# Reshaping a nanobody against a nucleotidyl transferase domain protein

The starting design is a 115-residue nanobody set against a polymerase nucleotidyl transferase domain-containing protein from the Microgenomates group. All structures and binding effects here are computed predictions, not laboratory measurements.

Target sequence: MDKTKIKKNLKIYVDRLKKTVDPEKIILFGSFASNKATKWSDIDILVVSDFKNIPEKKRDYILYDLSSGLIKNNDYQPYAITPEEYSGAKSWTIISEIKKDGVVLYSKN

Starting binder sequence: QLQLVESGGGLVQAGGSMRLSCAASRNIGRYHTGWHRQAPGKQRELVAKIRIGNTKYADSVKGRFTISRDNTKNTVYLQMNSLKVEDTAVYYCAALNILLSELYWGQGTQVTVSS

Predicted starting complex, target first:
């Protein structure tokens, strides 16, 4: 697995996300965040944004479309969430684990 | 609360086709959705699942079953072709919100394949 190429493509993806949905945070989680990724692992990414003027049902698809041209063996799996949902998440949810162990790729503040 | 309602089950001869539908009570765009089945005396097993163009199938149904999703209708479909007697089971629709650790099940629909 070529980690340098994945890091380069991930930086491009983060830049596209910033330009399109003005996120508060972008956080890598799952196997890539825990260094357990294989050749076929998904790249799990949490995108925290208000998603102004974007209907809830379209958010994840818009985020996925921004990965166009960057997908090789490792497919991107973005998850849209609002700042309110992120901050108010209960302790038993995966969001609690992401807050603790996720790799922050971008934070507005 | 997300509610899931399956339809389309029934009796079919081996070699035949059947399409199952699962209607969700609200938007399912953020959910992993799919179908599981449980034959008499057996444990419930995954049949197929779908999220954002990513599909996965049990080996026993690959090439015969196709999962699809219409987000505008909040509906998940399972097209079952070349049915076999061993496909006889109750089929359940499932939706998983991985971020909130929420799993919802439908009530199930019976599929019976006769020889």
């Amino acid at each position: 697995m070529d980690k340098t190429k994945i890091k380069k493509n991930l930086k491009i993806y983060v830049d596209r996300l910033k330009k399109t949905v003005d996120p508060e945070k972008i956080i890598l989680f799952g196997s890539f965040a825990s260094n357990k990724a294989t050749k076929w692992s998904d790249i799990d990414i949490l995108v925290v944004s208000d998603f102004k003027n974007i209907p809830e049902k379209k958010r994840d698809y818009i985020l996925y479309d921004l990965s166009s041209g960057l997908i090789k063996n490792n497919d991107y799996q973005p998850y849209a969430i609002t700042p309110e949902e992120y901050s108010g998440a209960k302790s038993w949810t995966i969001i609690s684990e992401i807050k603790k162990d996720g790799v922050v790729l971008y934070s507005k503040n | 609360q997300l509610q899931l309602v399956e339809s389309g089950g029934g009796l079919v001869q081996a070699g035949g086709s059947m399409r199952l539908s699962c209607a969700a009570s609200r938007n399912i765009g953020r959910y992993h959705t799919g179908w599981h089945r449980q034959a008499p005396g057996k444990q419930r097993e995954l049949v197929a699942k779908i999220r954002i163009g990513n599909t996965k199938y049990a080996d026993s149904v690959k090439g015969r079953f196709t999962i699809s999703r219409d987000n505008t209708k909040n509906t998940v479909y399972l097209q079952m072709n070349s049915l076999k007697v061993e496909d006889t089971a109750v089929y359940y629709c499932a939706a998983l919100n991985i971020l909130l650790s929420e799993l919802y099940w439908g009530q199930g629909t019976q599929v019976t394949v006769s020889s």

Numbering runs sequentially along each chain, without an antibody scheme. In the binder's CDR1 loop, Arg30 pairs with target Glu56 and Glu85. In CDR2, Arg51 reaches target Asp60 and the strand from Gln77 to Tyr79, while Ile52 lies against a target helix. In CDR3, Ile98 and Leu99 cover a hydrophobic patch around target Tyr79 and Ile94.

Each round changes the template, meaning the best design so far.

## Round 1

The binder takes threonine in place of His32 and histidine in place of Arg51. His32 hydrogen-bonds to target Tyr79. Arg51 forms a salt bridge with target Asp60, hydrogen-bonds to Gln77 and the Pro78 backbone, and rests on Tyr79.

In this variant, interaction with the target is predicted to be disfavoured. Thr32 finds no steady partner, and His51 keeps only target Gln77. Both side chains may be too short, though their effects cannot be separated.

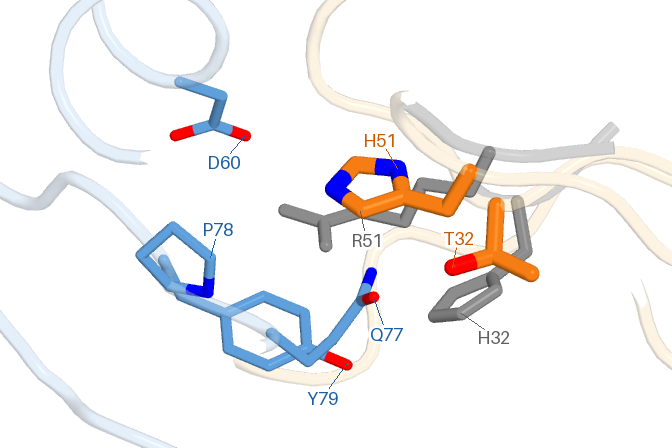
Histidine in place of Arg51 and threonine in place of His32, with old side chains gray, new ones orange, and target Asp60, Gln77, Pro78 and Tyr79 blue. In every panel, a dashed line is a polar contact in that particular model; the discussion ignores those that don't recur across predictions.

## Round 2

Leucine goes in place of Ile52, and valine in place of Leu99. Ile52 touches target Asp60, Tyr61 and Tyr64; Leu99 touches target Leu46, Tyr79, Ile81, Ile94 and Ile95.

After these changes, predicted affinity is higher, and this becomes the template. Leu52 adds target Pro78. Val99 adds target Phe29, and its backbone hydrogen bond moves from target Ile94 to Ile95. Binder Leu100 and Ser101 also make contact, suggesting that CDR3 settles better, but either change could be responsible.

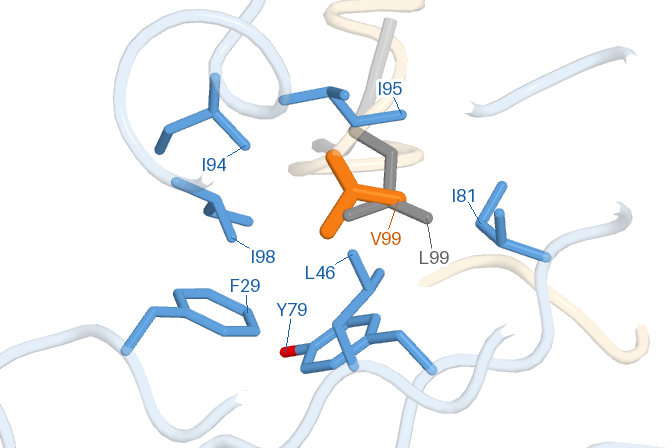
Valine in place of Leu99, among target Phe29, Leu46, Tyr79, Ile81, Ile94 and Ile95.

## Round 3

The change is tryptophan in place of Ser101, a CDR3 residue resting on target Thr93.

This likely makes the nanobody a looser binder than the template. Trp101 still meets target Thr93, but binder Val99 loses its backbone bond to target Ile95. The bulky ring may push the loop out of position.

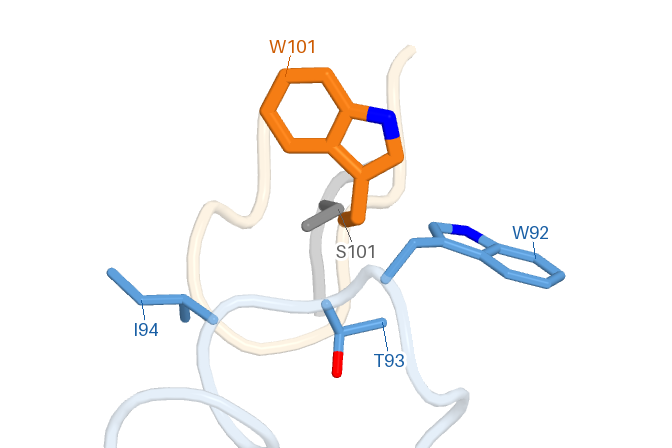
Tryptophan in place of Ser101, beside target Trp92, Thr93 and Ile94.

## Round 4

CDR1 takes tryptophan in place of Asn27 and serine in place of Gly29. Asn27 leans on target Lys57, while Gly29 only grazes target Asp60 and Tyr61.

Once both changes are made, the binder is expected to grip more tightly, and both enter the template. Trp27 spreads across target Glu56 and Lys57, while Ser29 hydrogen-bonds to the target's Lys57 backbone and touches Tyr61. Together these plausibly outweigh the salt bridge lost between binder Arg30 and target Glu56.

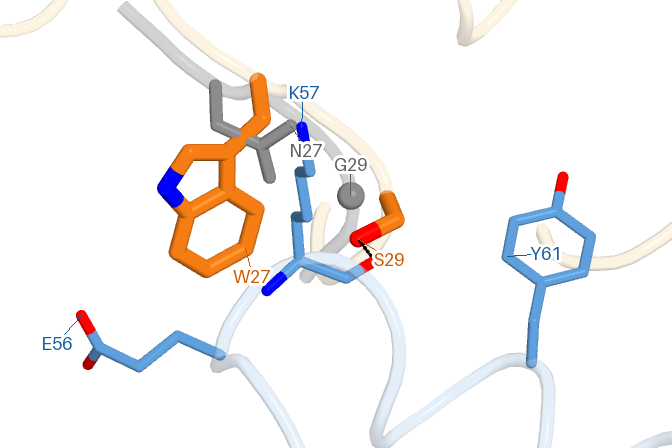
Serine in place of Gly29 and tryptophan in place of Asn27, near target Glu56, Lys57 and Tyr61.

## Round 5

Isoleucine goes in place of Arg51, which links target Asp60 with Gln77, Pro78 and Tyr79.

With isoleucine here, the modelled interaction is strongly disfavoured. No reliable binding arrangement emerges, so new contacts cannot be described. A short hydrocarbon side chain presumably cannot replace arginine's charge and hydrogen bonds.

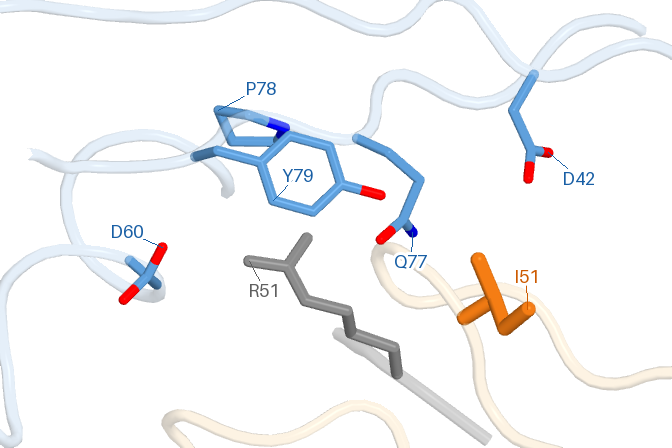
Isoleucine in place of Arg51, overlaid on the earlier design's pose, with target Asp42, Asp60, Gln77, Pro78 and Tyr79.

## Round 6

The binder takes serine in place of Arg30 and tyrosine in place of Arg51. Arg30 holds target Glu85 and the Ala80 backbone; Arg51 holds target Asp60 and the nearby strand.

After these changes, computed affinity is much lower. Tyr51 hydrogen-bonds to target Asp60 and the Pro78 backbone, but Ser30 only brushes the target. Removing positive charges that face acidic residues is a likely cause.

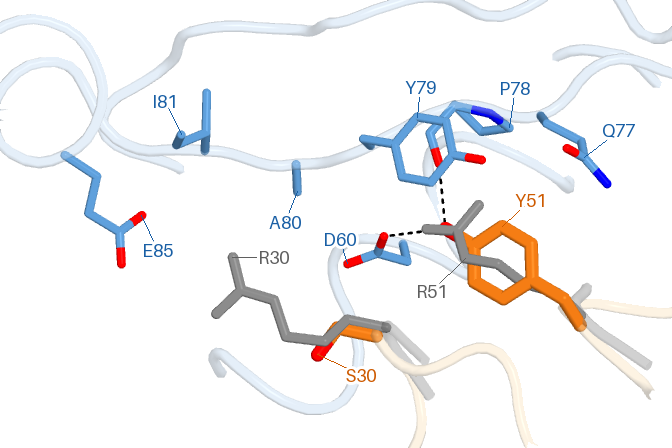
Tyrosine in place of Arg51 and serine in place of Arg30, with target Asp60, Gln77 to Ile81, and Glu85.

## Round 7

Leucine goes in place of binder Ile98, which lies against target Tyr79.

The change likely makes the nanobody a tighter binder, and it joins the template. Leu98 keeps the same partner, while neighbouring Val99 gains packing against target Ile95. Moving the side-chain branch away from the backbone may let the loop fit more closely.

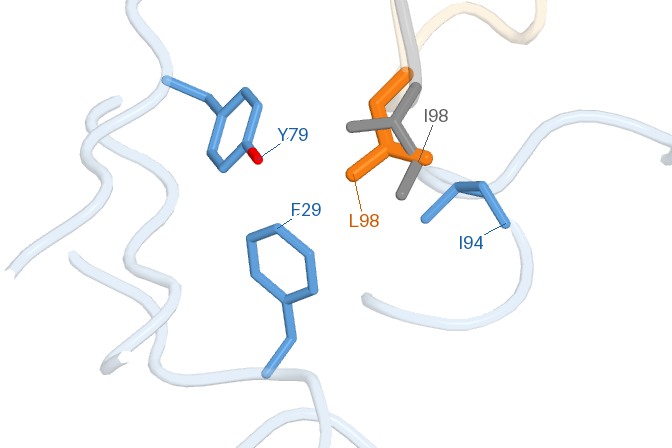
Leucine in place of Ile98, beside target Phe29, Tyr79 and Ile94.

## Round 8

The changes are proline in place of Ser29 and methionine in place of Leu98. Ser29 bonds to the target's Lys57 backbone, and Leu98 touches target Tyr79.

Once they are made, the binder is predicted to grip more loosely than the template. Pro29 trades the hydrogen bond for contact with target Tyr61, and Met98 adds target Phe29. However, binder Val99 and Leu100 both lose packing on target Ile95, which may be the greater cost.

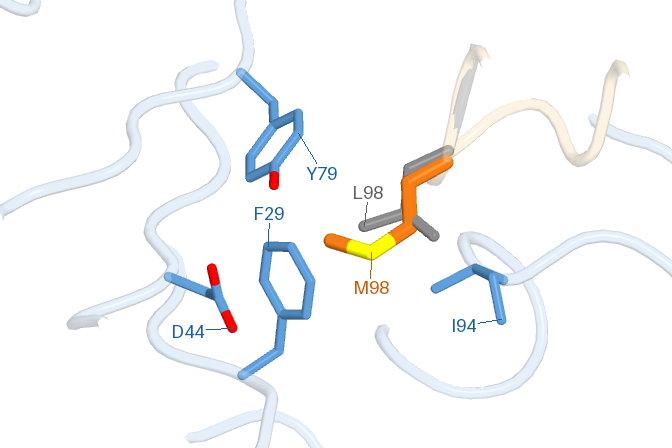
Methionine in place of Leu98, near target Phe29, Asp44, Tyr79 and Ile94.

## Round 9

Threonine goes in place of Arg30, and phenylalanine in place of Asn54. Arg30 engages target Ala80 and Glu85, while Asn54 in CDR2 hydrogen-bonds to target Asp42.

In this variant, interaction is predicted to be strongly disfavoured. Thr30 hardly reaches the target, Phe54 merely rests on target Asp42, and CDR3 loses some packing. Neither replacement supplies the old polar bonds, which probably contributes.

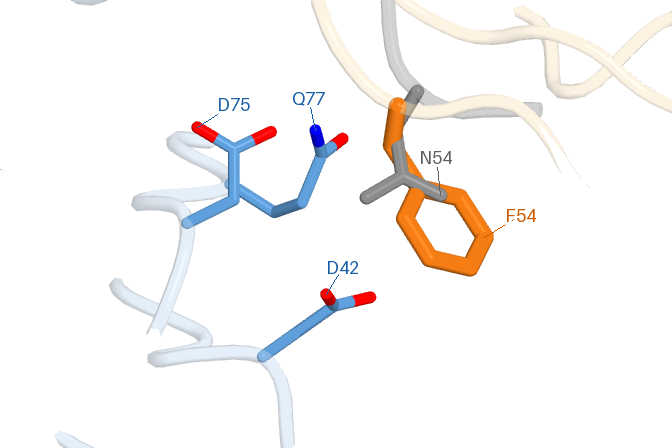
Phenylalanine in place of Asn54, near target Asp42, Asp75 and Gln77.

## Round 10

The binder takes isoleucine in place of Leu52 and lysine in place of Leu100. Leu52 spans target Asp60, Tyr61, Tyr64, Gln77 and Pro78; Leu100 covers target Ile81 and Ile95.

After these changes, predicted affinity is far lower. Ile52 loses target Pro78, Lys100 pairs with target Glu85, and binder Val99 loses its backbone bond. The new salt bridge apparently cannot repay the lost hydrophobic fit.

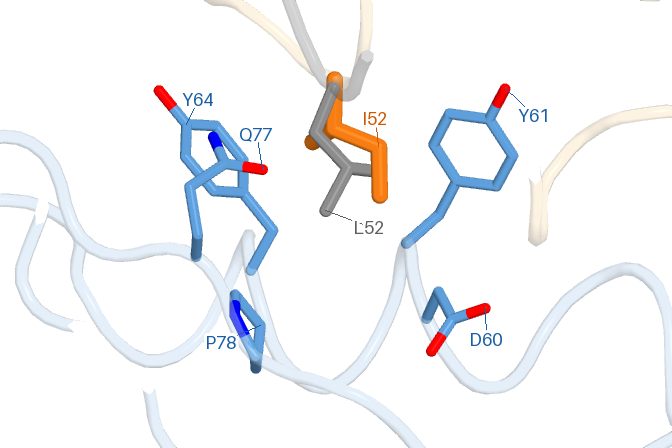
Isoleucine in place of Leu52, with target Asp60, Tyr61, Tyr64, Gln77 and Pro78.

## Round 11

Aspartate goes in place of Leu100, the CDR3 residue covering target Ile81 and Ile95.

This likely makes the nanobody a much looser binder. Asp100 only skims target Trp92 and Thr93, and binder Val99 leaves target Phe29 and Leu46. A carboxylate probably suits neither the nonpolar patch nor nearby target Glu85.

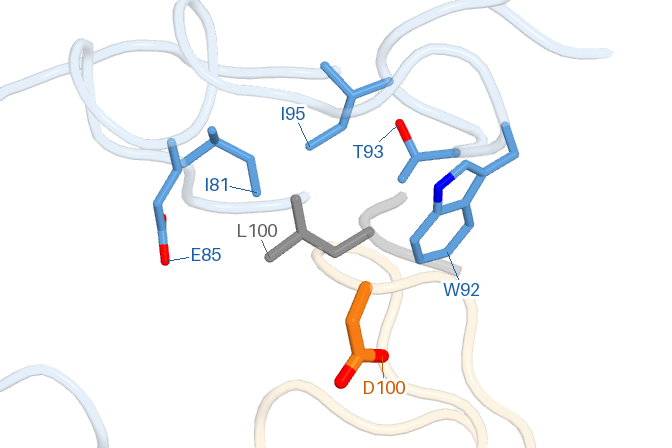
Aspartate in place of Leu100, near target Ile81, Glu85, Trp92, Thr93 and Ile95.

## Round 12

CDR3 takes isoleucine in place of Leu98 and tyrosine in place of Leu100. Leu98 meets target Tyr79, and Leu100 meets target Ile81 and Ile95.

With both made, the binder is expected to grip far more loosely. Ile98 keeps its partner, and Tyr100 touches target Ile95 and hydrogen-bonds to Glu85, but misses Ile81. Undoing round 7 probably costs something, and the ring may fit poorly too.

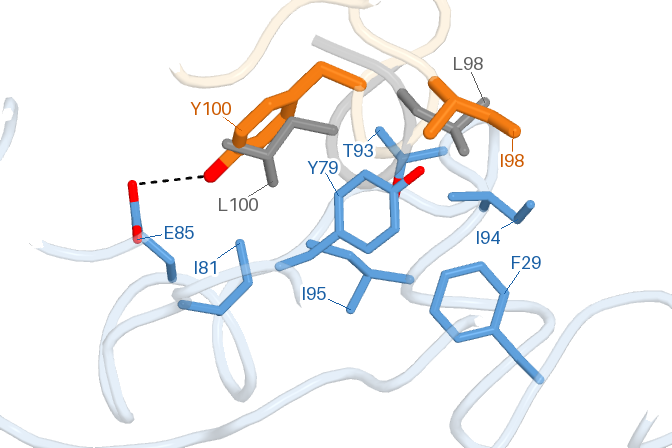
Tyrosine in place of Leu100 and isoleucine in place of Leu98, with target Tyr79, Ile81, Glu85 and Ile95.

## Round 13

Serine goes in place of Trp27, and tyrosine in place of Leu98. Trp27 lies over target Glu56 and Lys57, and Leu98 over target Tyr79.

In this variant, the predicted interaction is essentially unaffected, and the template stays. Ser27 scarcely reaches target Lys57, but Tyr98 adds target Ile94, and binder Arg30 regains target Glu56. Gains and losses may cancel, or neither change may matter much.

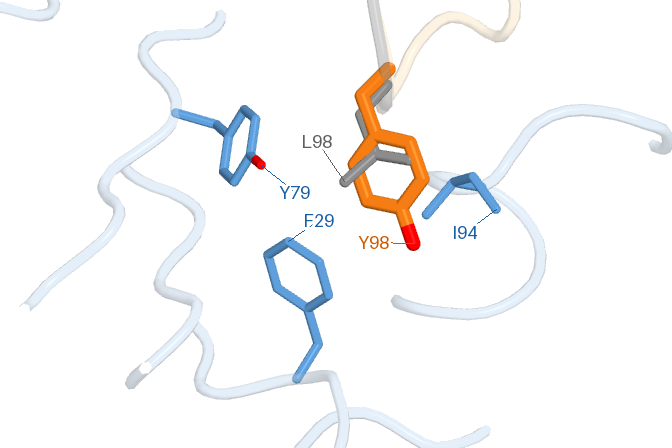
Tyrosine in place of Leu98, beside target Phe29, Tyr79 and Ile94.

## Round 14

The change is isoleucine in place of Leu100, which sits on target Ile81 and Ile95.

After it, modelled affinity is much lower. Ile100 only grazes target Ile81, binder Leu98 leaves target Tyr79, and binder Val99 loses its backbone bond. Since these side chains are isomers, shape appears to matter as well as hydrophobicity.

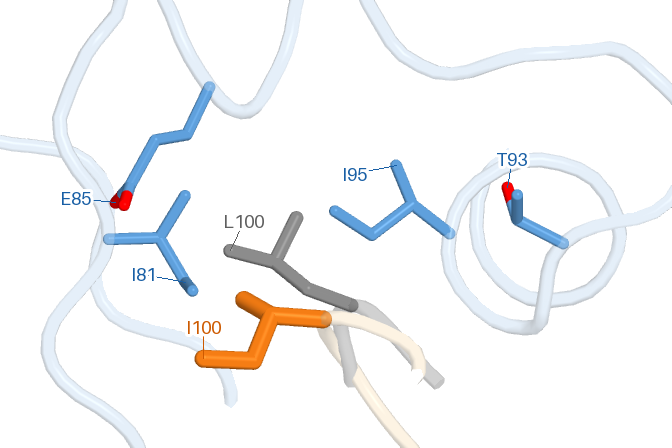
Isoleucine in place of Leu100, near target Ile81, Glu85, Thr93 and Ile95.

## Round 15

Isoleucine goes in place of Ser29, whose hydroxyl bonds to the target's Lys57 backbone.

This likely leaves the binder neither tighter nor looser, so the template keeps serine. Ile29 rests on target Tyr61, and binder Arg30 pairs again with target Glu56. These contacts may offset the missing hydrogen bond.

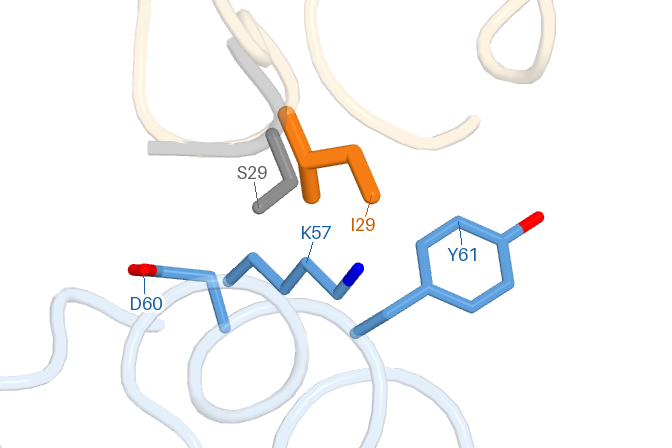
Isoleucine in place of Ser29, with target Lys57, Asp60 and Tyr61.

## Round 16

The binder takes lysine in place of Arg51, which engages target Asp60, Gln77, Pro78 and Tyr79.

Once this is done, it is predicted to grip far more loosely. Lys51 keeps the salt bridge to target Asp60 and the bond to Pro78, but loses Gln77 and Tyr79. Charge alone seems insufficient: arginine's flat guanidinium group can also stack and donate hydrogen bonds in several directions.

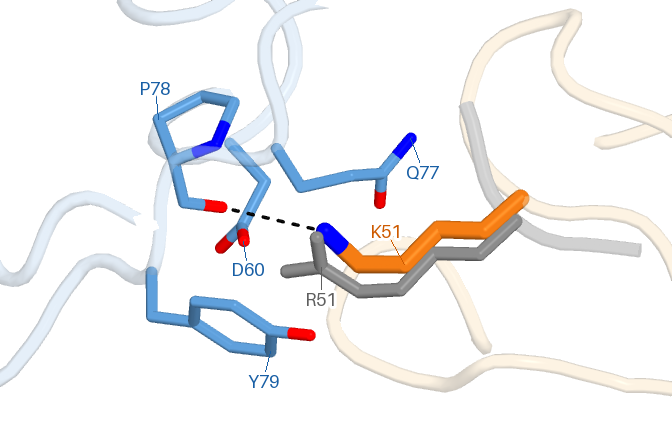
Lysine in place of Arg51, with target Asp60, Gln77, Pro78 and Tyr79.

## Round 17

Threonine goes in place of Arg30, and aspartate in place of Leu52. Arg30 holds target Ala80 and Glu85, while Leu52 lies between the target's Asp60 helix and Pro78 strand.

In this variant, the computed interaction is strongly disfavoured. No dependable pose emerges, so contacts cannot explain the result. Plausibly, Asp52 repels target Asp60 while Thr30 forfeits a salt bridge.

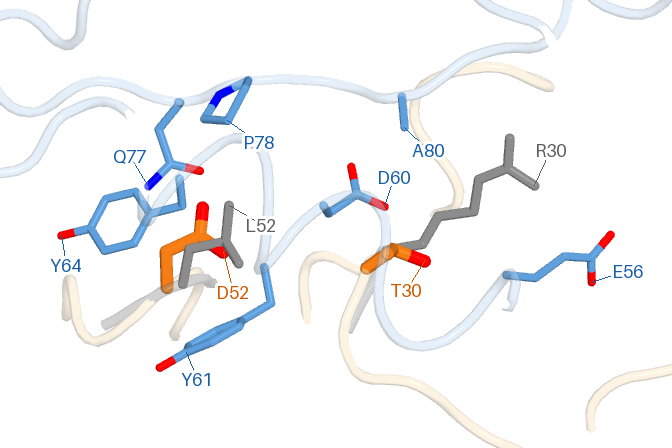
Aspartate in place of Leu52 and threonine in place of Arg30, overlaid on the earlier design's pose, with target Glu56, Asp60, Tyr61, Tyr64, Pro78 and Ala80.

## Round 18

Tryptophan goes in place of Arg51, the link between target Asp60 and the strand from Gln77 to Tyr79.

After this change, predicted affinity is far lower. Trp51 lies on target Gln77 and Pro78 without arginine's polar bonds, and binder Leu52 loses those same partners. The ring probably crowds its neighbour while giving up the salt bridge.

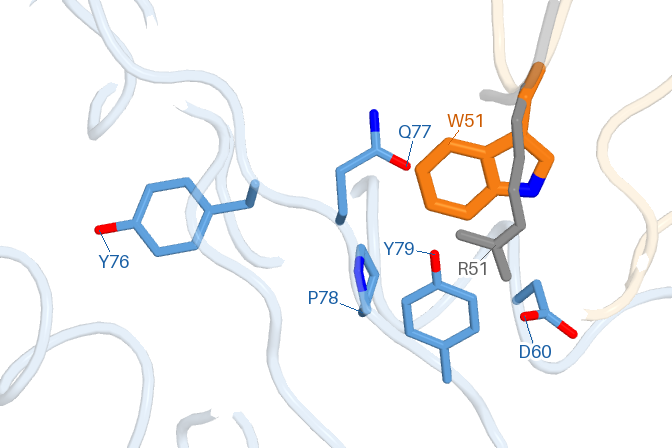
Tryptophan in place of Arg51, near target Asp60 and Tyr76 to Tyr79.

## The resulting design

The best design is the template from round 7, predicted to bind far better than the start, with a confidently modelled interface. It carries tryptophan in place of Asn27, serine in place of Gly29, leucine in place of both Ile52 and Ile98, and valine in place of Leu99.

Final binder sequence: QLQLVESGGGLVQAGGSMRLSCAASRWISRYHTGWHRQAPGKQRELVAKIRLGNTKYADSVKGRFTISRDNTKNTVYLQMNSLKVEDTAVYYCAALNLVLSELYWGQGTQVTVSS

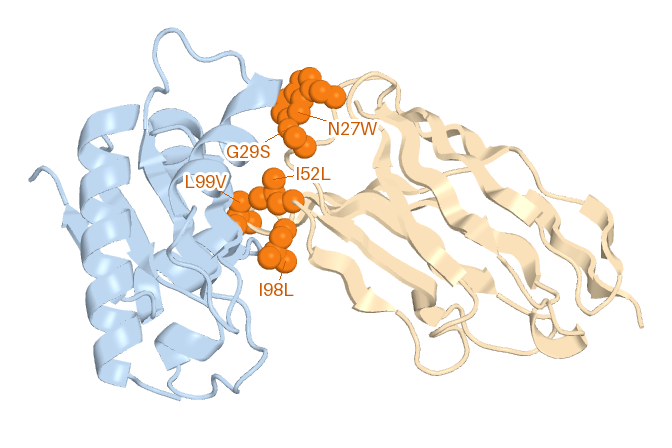
The whole final complex, with the target pale blue, the binder pale orange, and side chains that differ from the start as orange spheres.

## What this target wants from a binder

The predictions favour arginine at binder position 51, joining target Asp60 to the strand from Gln77 to Tyr79. Every replacement tried fares worse, even lysine. They also favour Arg30 facing target Glu85 and a nonpolar Leu52 against the target helix, although these positions are only changed alongside others.

On the target's hydrophobic patch of Phe29, Leu46, Tyr79, Ile81 and Ile95, the predictions favour binder Leu98, Val99 and Leu100, with Val99 bonded to the target backbone. Leucine outperforms isoleucine at both 98 and 100. Binder positions 27 and 29 appear more forgiving: tryptophan and serine help as a pair, but neither looks indispensable.

The predictions argue against removing either arginine, placing charged, aromatic or beta-branched residues at position 100, and adding a bulky ring at 101. A new contact seldom appears to pay when it unsettles the packing of neighbouring residues.